A binder for this site on an Ig-like domain-containing protein from Oryzias faced a mixed surface, with aliphatic and aromatic side chains lying among acidic groups and exposed backbone. Covering the apolar parts meant also displacing water from polar groups, which then needed new partners. The binder was a nanobody (VHH), and both chains were numbered sequentially rather than by an antibody scheme. All structures and binding outcomes described here were computed, not measured.

Target sequence: NPFLLIVAHVGQEITLPCRYDSSTNGEIPVCWGRGEIPLFGCRDELLATDGTSVKEESRASSRYQLLGRLDKGDVSLTIRDVREEDAGMYGCRVKIPGMFNDEKYYVDLSVVKAEEEPSTSENNKAAVYRQNQESSSMYGII

Starting nanobody: DVQLVESGGGLVQPGGSLRLSCAASESIVSKNAMAWYRQGPGEQRELVAVITSSGFTNYADSVKGRFTISRDNAKNMVYLLMSNLRPEDTAVYYCNRVEGEPWGQGTQVTVSS

Folding the sequences together gives this model.
């Protein structure tokens, strides 16, 4: 499987993707957490939805936001003002009705300081790395 | 600032093995994608291997099957086990966070008969 790695610089705003098919089960409750997704819920929960809106009591920091169309299954997590302590693995759980039906998505976030000279000519943009299975010569890192 | 100290390089015959070590001055290894790079004479630094915070690994085609990246989060260490070494593996090897700075001094690997 391809891995998903996002590399951000301190102070950037970045979005960790998570999308599900809302046409089958409608608007589904979701949670985001740090680390591996446990048997139930999310570890170190960052925020959760009831399907239609964010449950405000679940929001761990104002820096965590869902800015996508929740009604269309876009539950991607935006982190504002990224800090070095934000680095690590994130889990998105989509709570599909039924036993053991939940969809689980993982994103690895690395954070580096923003003071290096731009070698890519695109300062302040997060880099996304994926392994493309169609070509073994393609290294998914820019 | 993070300091990175690479070690374990040396002179080795073709077909030999070496294990490189990377010590970071801060607790970055468990949280970040870490990578090994190498730079041969007159060449740009190239990515050789990566390990993500979730444990996924990937390798340059030229080293696939011969090199293994690993880490020890408790010791804040990253390793590169190099097997079946070839003369074209001769380079200075560096570790870092993917797209990170600053760089360490690297460790020289020389594969020669």
């Amino acid at each position: 499987n391809p891995f998903l790695l996002i590399v951000a610089h301190v102070g950037q705003e970045i979005t960790l993707p998570c999308r599900y098919d809302s046409s089958t089960n409608g608007e589904i409750p979701v949670c985001w957490g740090r680390g591996e997704i446990p048997l139930f819920g999310c570890r170190d929960e960052l925020l959760a939805t009831d399907g239609t809106s964010v449950k405000e009591e679940s929001r761990a920091s104002s820096r965590y936001q869902l800015l996508g169309r929740l009604d269309k299954g876009d539950v991607s997590l935006t982190i504002r003002d990224v800090r070095e302590e934000d680095a690590g693995m994130y889990g998105c759980r989509v709570k599909i009705p039924g036993m053991f039906n939940d969809e689980k998505y993982y994103v690895d976030l690395s954070v580096v300081k923003a003071e290096e000279e731009p070698s890519t000519s695109e300062n302040n943009k997060a880099a996304v790395y994926r392994q493309n299975q169609e070509s073994s010569s393609m290294y998914g890192i820019i | 600032d993070v300091q990175l100290v690479e070690s374990g390089g040396g002179l080795v015959q073709p077909g030999g093995s070496l294990r490189l070590s990377c010590a970071a001055s801060e607790s970055i290894v468990s949280k970040n994608a870490m990578a090994w790079y190498r730079q041969g004479p007159g060449e740009q630094r190239e990515l050789v291997a990566v390990i993500t915070s979730s444990g996924f690994t990937n390798y340059a085609d030229s080293v696939k099957g011969r090199f293994t990246i690993s880490r020890d989060n408790a010791k804040n260490m990253v390793y590169l086990l190099m097997s079946n070494l070839r003369p074209e593996d001769t380079a200075v090897y560096y570790c870092n966070r993917v797209e990170g700075e600053p760089w360490g001094q690297g460790t020289q690997v020389t594969v020669s008969s």

In the starting model, the binder's CDR1 lay along the target's A87, G88, S110 and V111 and reached its L5. CDR2 hydrogen-bonded to target D108 and covered target F3, while CDR3 met target E84, V7 and Y129. Each variant was built on the running best and compared with it.

E99L, in CDR3, was predicted to be deleterious. The glutamate had packed against target V7 and Y129 and hydrogen-bonded to that tyrosine, whereas the leucine variant had no reliable pose. Leucine cannot form a side-chain hydrogen bond, which may explain the loss.

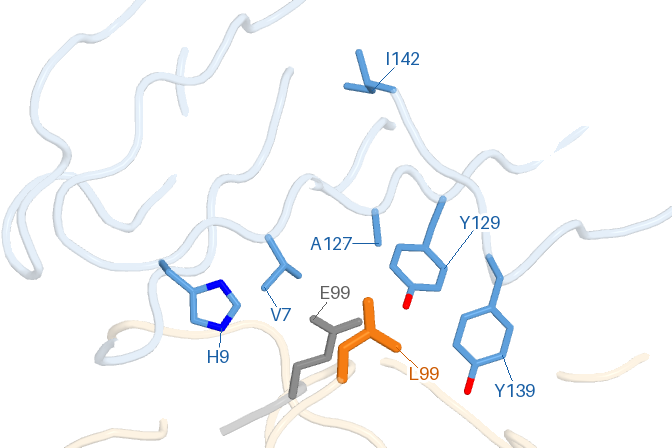
E99L near target V7, H9 and Y129, with the old side chain gray, the new one orange and target residues blue. In every panel, a dashed line is a polar contact in that particular model; some don't hold up in repeat predictions, and the text doesn't count them.

S53F/R97N gave a large predicted loss. In CDR2, S53 had hydrogen-bonded to target D108; in CDR3, R97 had formed a salt bridge with target E84, bonded to the V111 backbone and packed against V112. Phenylalanine lacks the hydroxyl, and asparagine lacks arginine's charge and reach. Either could have left the complex without a dependable pose.

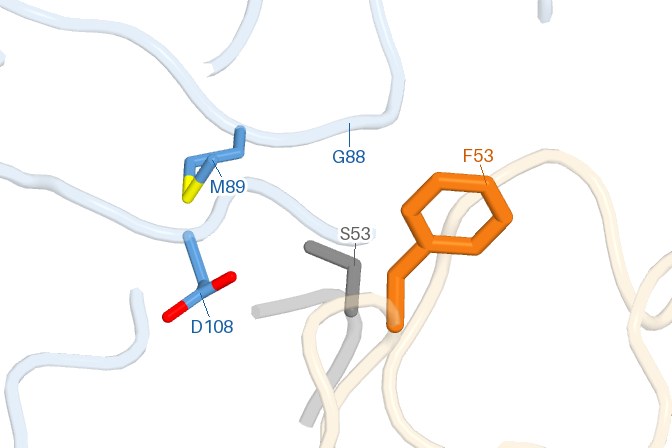
S53F, laid onto the earlier design's pose, beside target G88, M89 and D108.

A33P/E101G was predicted to be severely damaging, and its binding mode was unresolved. A33 in CDR1 had touched target L5 and made a backbone hydrogen bond to target S110, which proline, having no amide hydrogen, might disrupt. E101 in CDR3 had no persistent contact, although glycine could have loosened that loop.

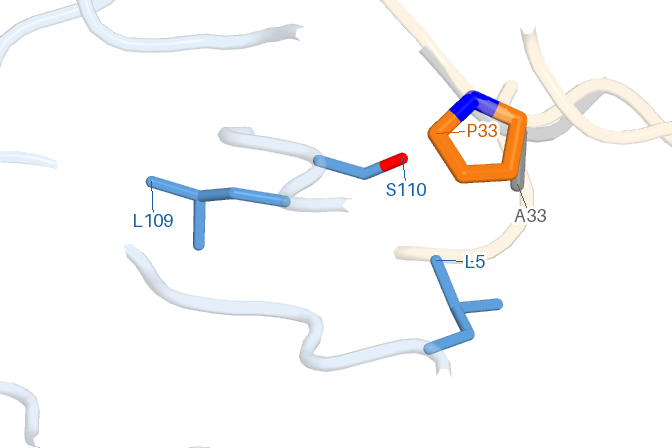
A33P, laid onto the earlier design's pose, near target L5, L109 and S110.

A33I/S53Y/N58I was also predicted to be strongly deleterious. It enlarged the small side chains facing target L5 and D108, and replaced the CDR2 asparagine that had rested on target F3. Crowding was plausible, but with no trustworthy pose the effect could not be assigned to one substitution.

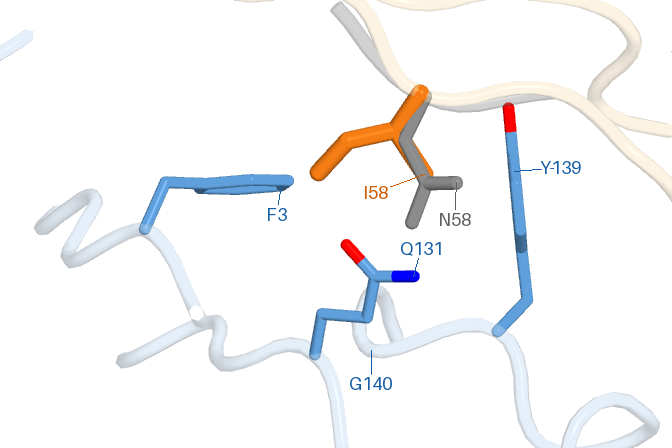
N58I, laid onto the earlier design's pose, near target F3 and Q131.

For K31I/N32H/E99Y, the predicted loss was again large. In CDR1, K31 had lain against target A87 with a backbone bond to G88, and N32 had packed on target S110 and bonded to the V111 backbone. A branched chain and a ring there, together with a ring replacing the glutamate bonded to target Y129, left no settled binding mode.

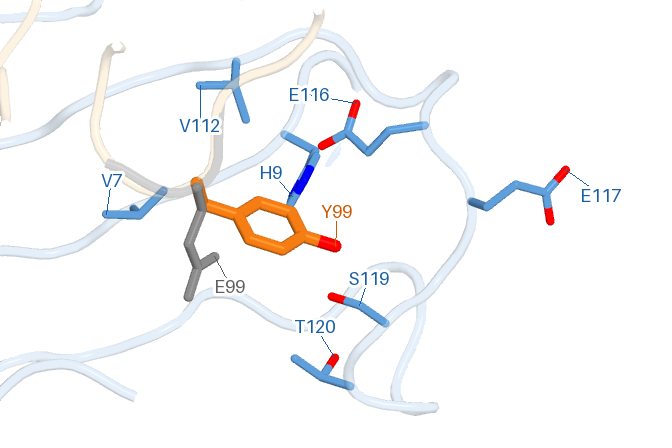
E99Y, laid onto the earlier design's pose, near target V7, H9 and V112.

K31T was predicted to be beneficial and became the running best. Like lysine, threonine packed against target A87 and kept the backbone-to-backbone hydrogen bond with target G88. The long, charged side chain was evidently dispensable, but the unchanged contacts did not explain the gain.

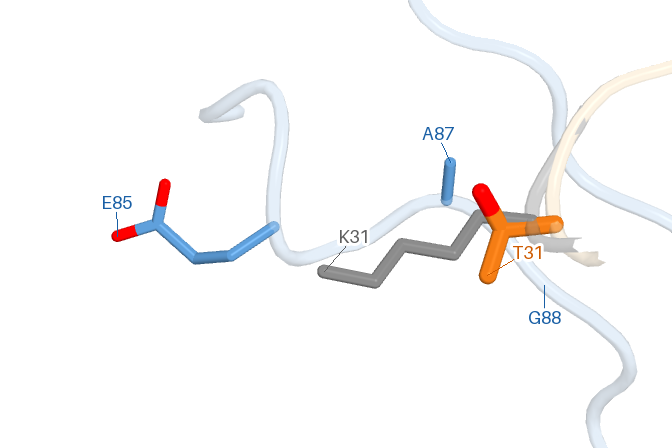
K31T beside target E85, A87 and G88.

S53N/F56L/E101K was predicted to be harmful. In the running best, S53 bonded to target D108, F56 in CDR2 packed on target F3 and Q131, and E101 lay against the like-charged target E115. Lysine might have relieved that repulsion, but combined with a larger residue at 53 and loss of the ring at 56, it gave no reliable pose.

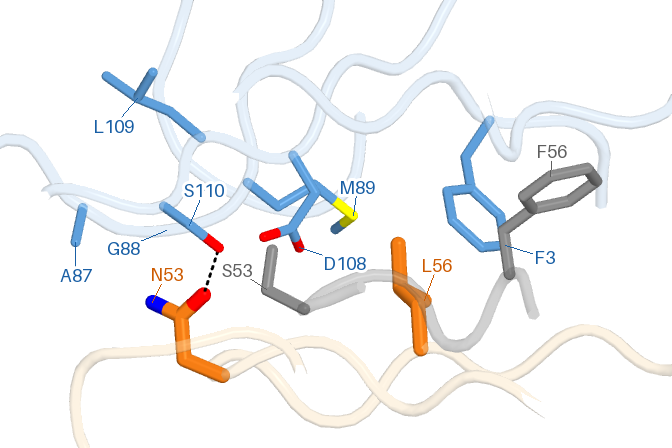
S53N and F56L near target F3, G88, M89 and D108.

T31S/A33I/S54N produced a large predicted loss and could not be placed with confidence. Serine removed a methyl group near target A87, isoleucine added bulk at target L5, and asparagine replaced a CDR2 serine that had bonded to target D108 through both backbone and side chain. Both variants containing A33I had fared badly, suggesting limited room, although it was never tested alone.

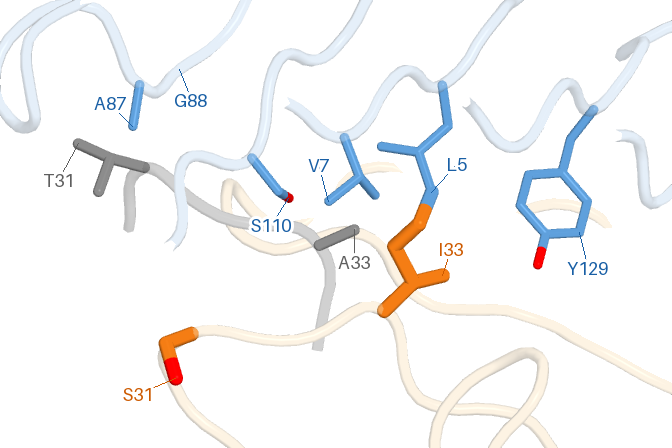
A33I and T31S near target L5, A87, G88 and S110.

T52V/T57I, both in CDR2, was predicted to be highly damaging. T52 had packed against target F3, L5 and D108 and hydrogen-bonded to the aspartate; valine has a similar shape but no hydroxyl. T57 had no steady target contact. The variant's pose was uncertain, so the two effects could not be separated.

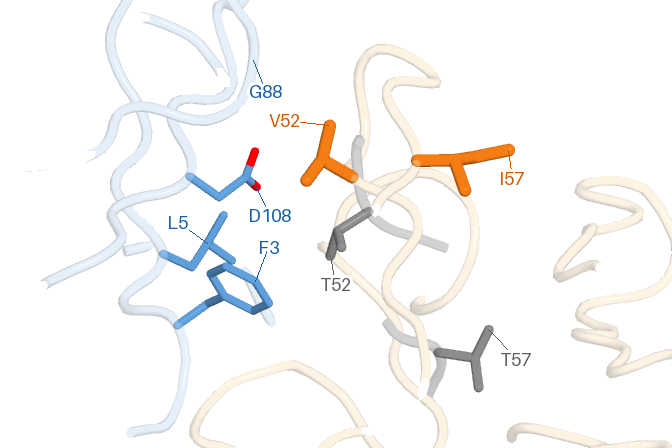
T52V and T57I near target F3, L5 and D108.

N58Y/R97Y was predicted to be deleterious, with no well-defined complex. N58 had packed against target M138, while R97 had held target E84, V111 and V112. Tyrosine cannot reproduce the salt bridge, so this result said little about a ring at position 58 by itself.

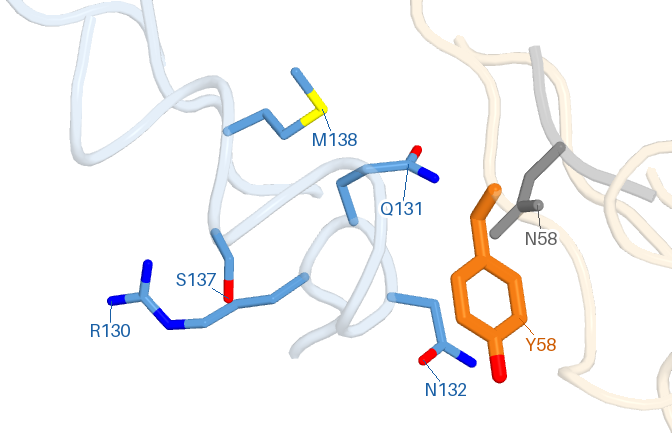
N58Y near target Q131, S137 and M138.

S53E alone caused a large predicted loss, and no dependable pose remained. It replaced a hydroxyl bonded to target D108 with a longer, negatively charged side chain. Repulsion from the aspartate was likely, and the poor results of variants with phenylalanine, tyrosine or asparagine here also fitted a shortage of space.

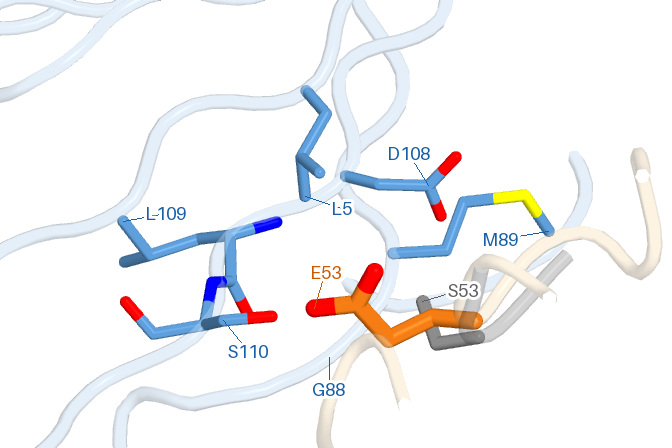
S53E, laid onto the earlier design's pose, near target G88, M89 and D108.

F56M/V98A/E101P was predicted to be very harmful. Methionine replaced the ring against target F3 and Q131, alanine shortened the CDR3 valine that had covered target V7 and Y129, and proline constrained the backbone beside target E115. Lost packing or an altered loop could each account for the unresolved binding mode.

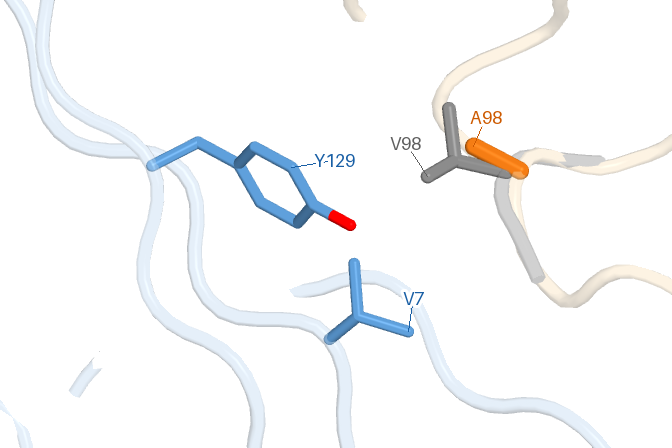
V98A, laid onto the earlier design's pose, beside target V7 and Y129.

S53A/F56R/E101Y gave a large predicted gain and became the running best. A53 gave up the hydrogen bond to target D108 and packed against target G88, suggesting that small size mattered more there than the hydroxyl. R56 lost the contact with target Q131 but still lay on F3 and added a hydrogen bond to the P2 backbone. Y101 kept the packing against target E115 without the opposing negative charge. Each change was chemically reasonable, but none was isolated.

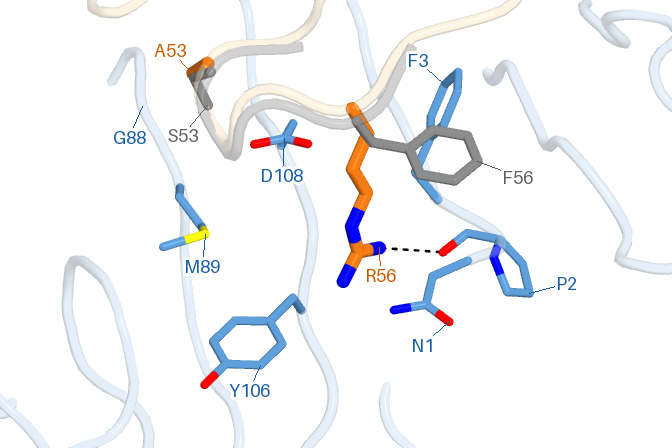
F56R and S53A near target P2, F3, G88 and D108.

E99L, on this new background, was again predicted to be deleterious. Leucine retained the packing on target V7 and reached A127, but lost the hydrogen bond to Y129. Elsewhere, binder R97 gained a bond to the target V111 backbone, and binder E26 came near the like-charged target E84. The added apolar contact apparently did not compensate for the missing polar one.

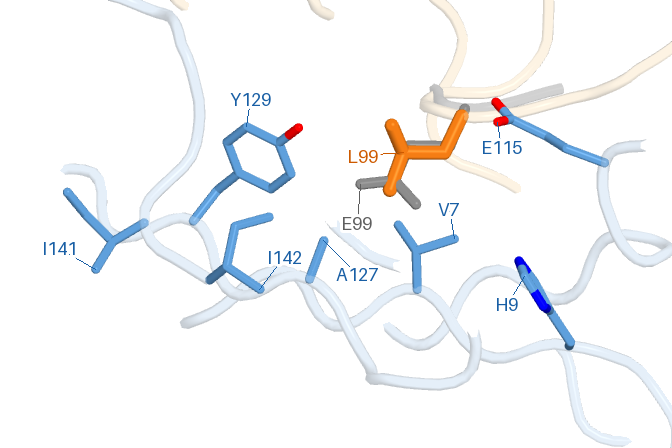
E99L near target V7, A127 and Y129.

S54A/N58A/Y59T, all in CDR2, was predicted to be severely damaging. A54 lost the hydrogen bonds to target D108 and only grazed that residue and M89. A58 still touched target F3 and M138 but lost Q131 and the bond to the S136 backbone, while position 59 made marginal contact before and after. The nanobody shifted, gaining contacts from its L47 to target Y129 and its T52 to target L5, and a salt bridge from its R56 to target D108. However, binder T31 left target A87 and G88, and binder N32 lost its packing on target S110. The polar CDR2 contacts may therefore have helped keep CDR1 in place.

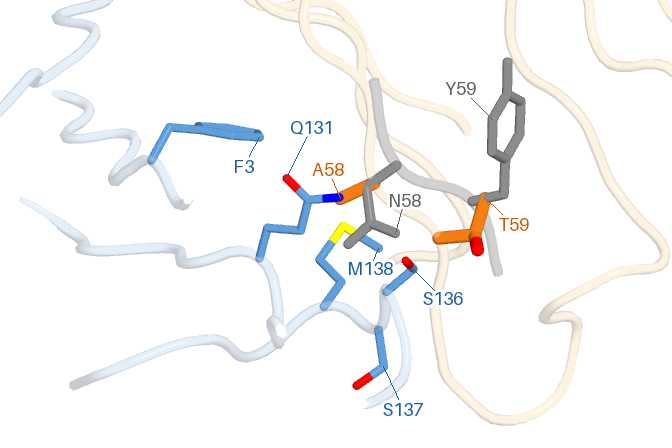
N58A and Y59T near target F3, Q131, S136 and M138.

E99Y alone gave a large predicted loss and no reliable pose. Although tyrosine can hydrogen-bond, its rigid ring probably could not reproduce the glutamate's fit against target V7 and Y129. Together with the leucine results, this pointed to a preference for a flexible polar side chain.

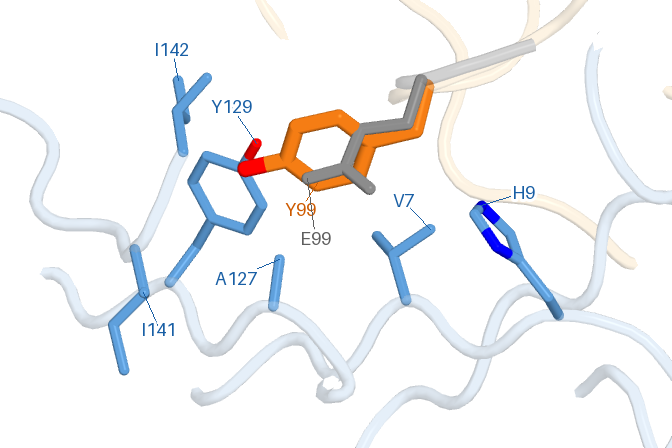
E99Y, laid onto the earlier design's pose, near target V7, A127 and Y129.

S54N/N58V/Y101K was predicted to be strongly harmful, and its placement was uncertain. It replaced the serine bonded to target D108, the asparagine that had spanned target F3, Q131 and M138 and bonded to S136, and the ring against target E115. Any attraction between lysine and that glutamate was not enough to rescue the combination.

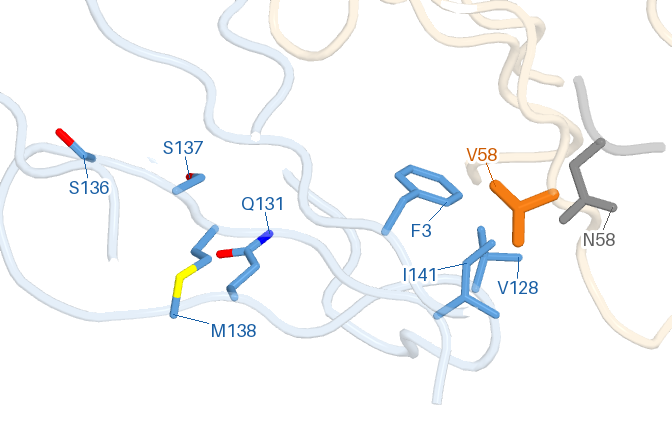
N58V near target F3, Q131, S136 and M138.

T52V/N58W was predicted to be advantageous and became the running best. V52 lost the hydrogen bond to target D108 but kept its packing there and on F3, and added L5. W58 preserved the asparagine's contacts, including the bond to the target S136 backbone, and extended its packing to S136 and S137. The indole offers both a broad surface and a hydrogen-bond donor, which may suit this stretch. Binder R97 also gained the bond to the target V111 backbone, and binder E26 approached target E84. Since T52V had fared badly alongside T57I, its effect appeared to depend on context, or the earlier loss came from position 57.

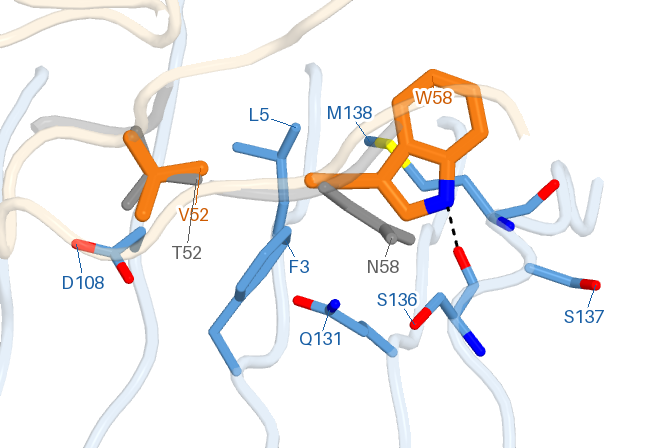
N58W and T52V near target F3, L5, D108, S136 and M138.

The best design overall carried K31T/T52V/S53A/F56R/N58W/E101Y. It showed a large predicted gain over the starting nanobody, and its interface was modelled with confidence.

Final nanobody: DVQLVESGGGLVQPGGSLRLSCAASESIVSTNAMAWYRQGPGEQRELVAVIVASGRTWYADSVKGRFTISRDNAKNMVYLLMSNLRPEDTAVYYCNRVEGYPWGQGTQVTVSS

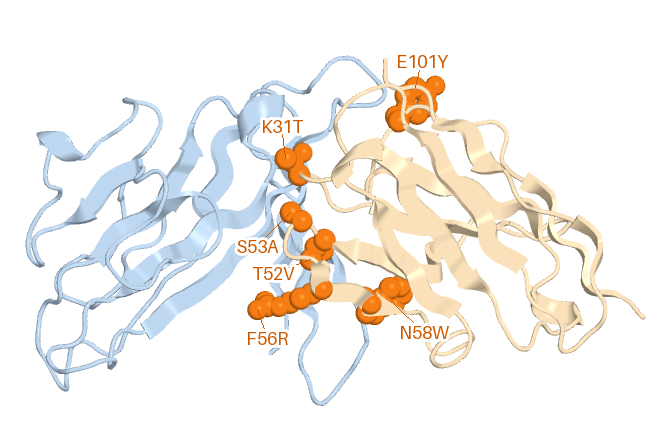
The whole final complex, with the target pale blue, the binder pale orange and side chains that differ from the start as orange spheres.

The predictions favored a binder that covered the target's apolar residues while keeping selected polar contacts. In CDR1, this meant threonine at 31, asparagine at 32 and a small residue at 33, hydrogen-bonded along target G88, V111 and S110. In CDR2, it meant valine at 52 against target F3 and L5, alanine at 53 against G88, a serine hydroxyl at 54 for D108, arginine at 56 for the P2 backbone, and tryptophan at 58 across F3, Q131 and S136 to M138. In CDR3, it meant arginine at 97 for target E84, valine at 98 on V7, glutamate at 99 for Y129, and tyrosine at 101 beside E115.

The clearest things to avoid, from single substitutions, were glutamate at binder position 53 and leucine or tyrosine at 99. Combined substitutions argued more tentatively against bulk at 33 or 53, proline at 33, small or branched apolar residues at 58, and replacing S54 or R97.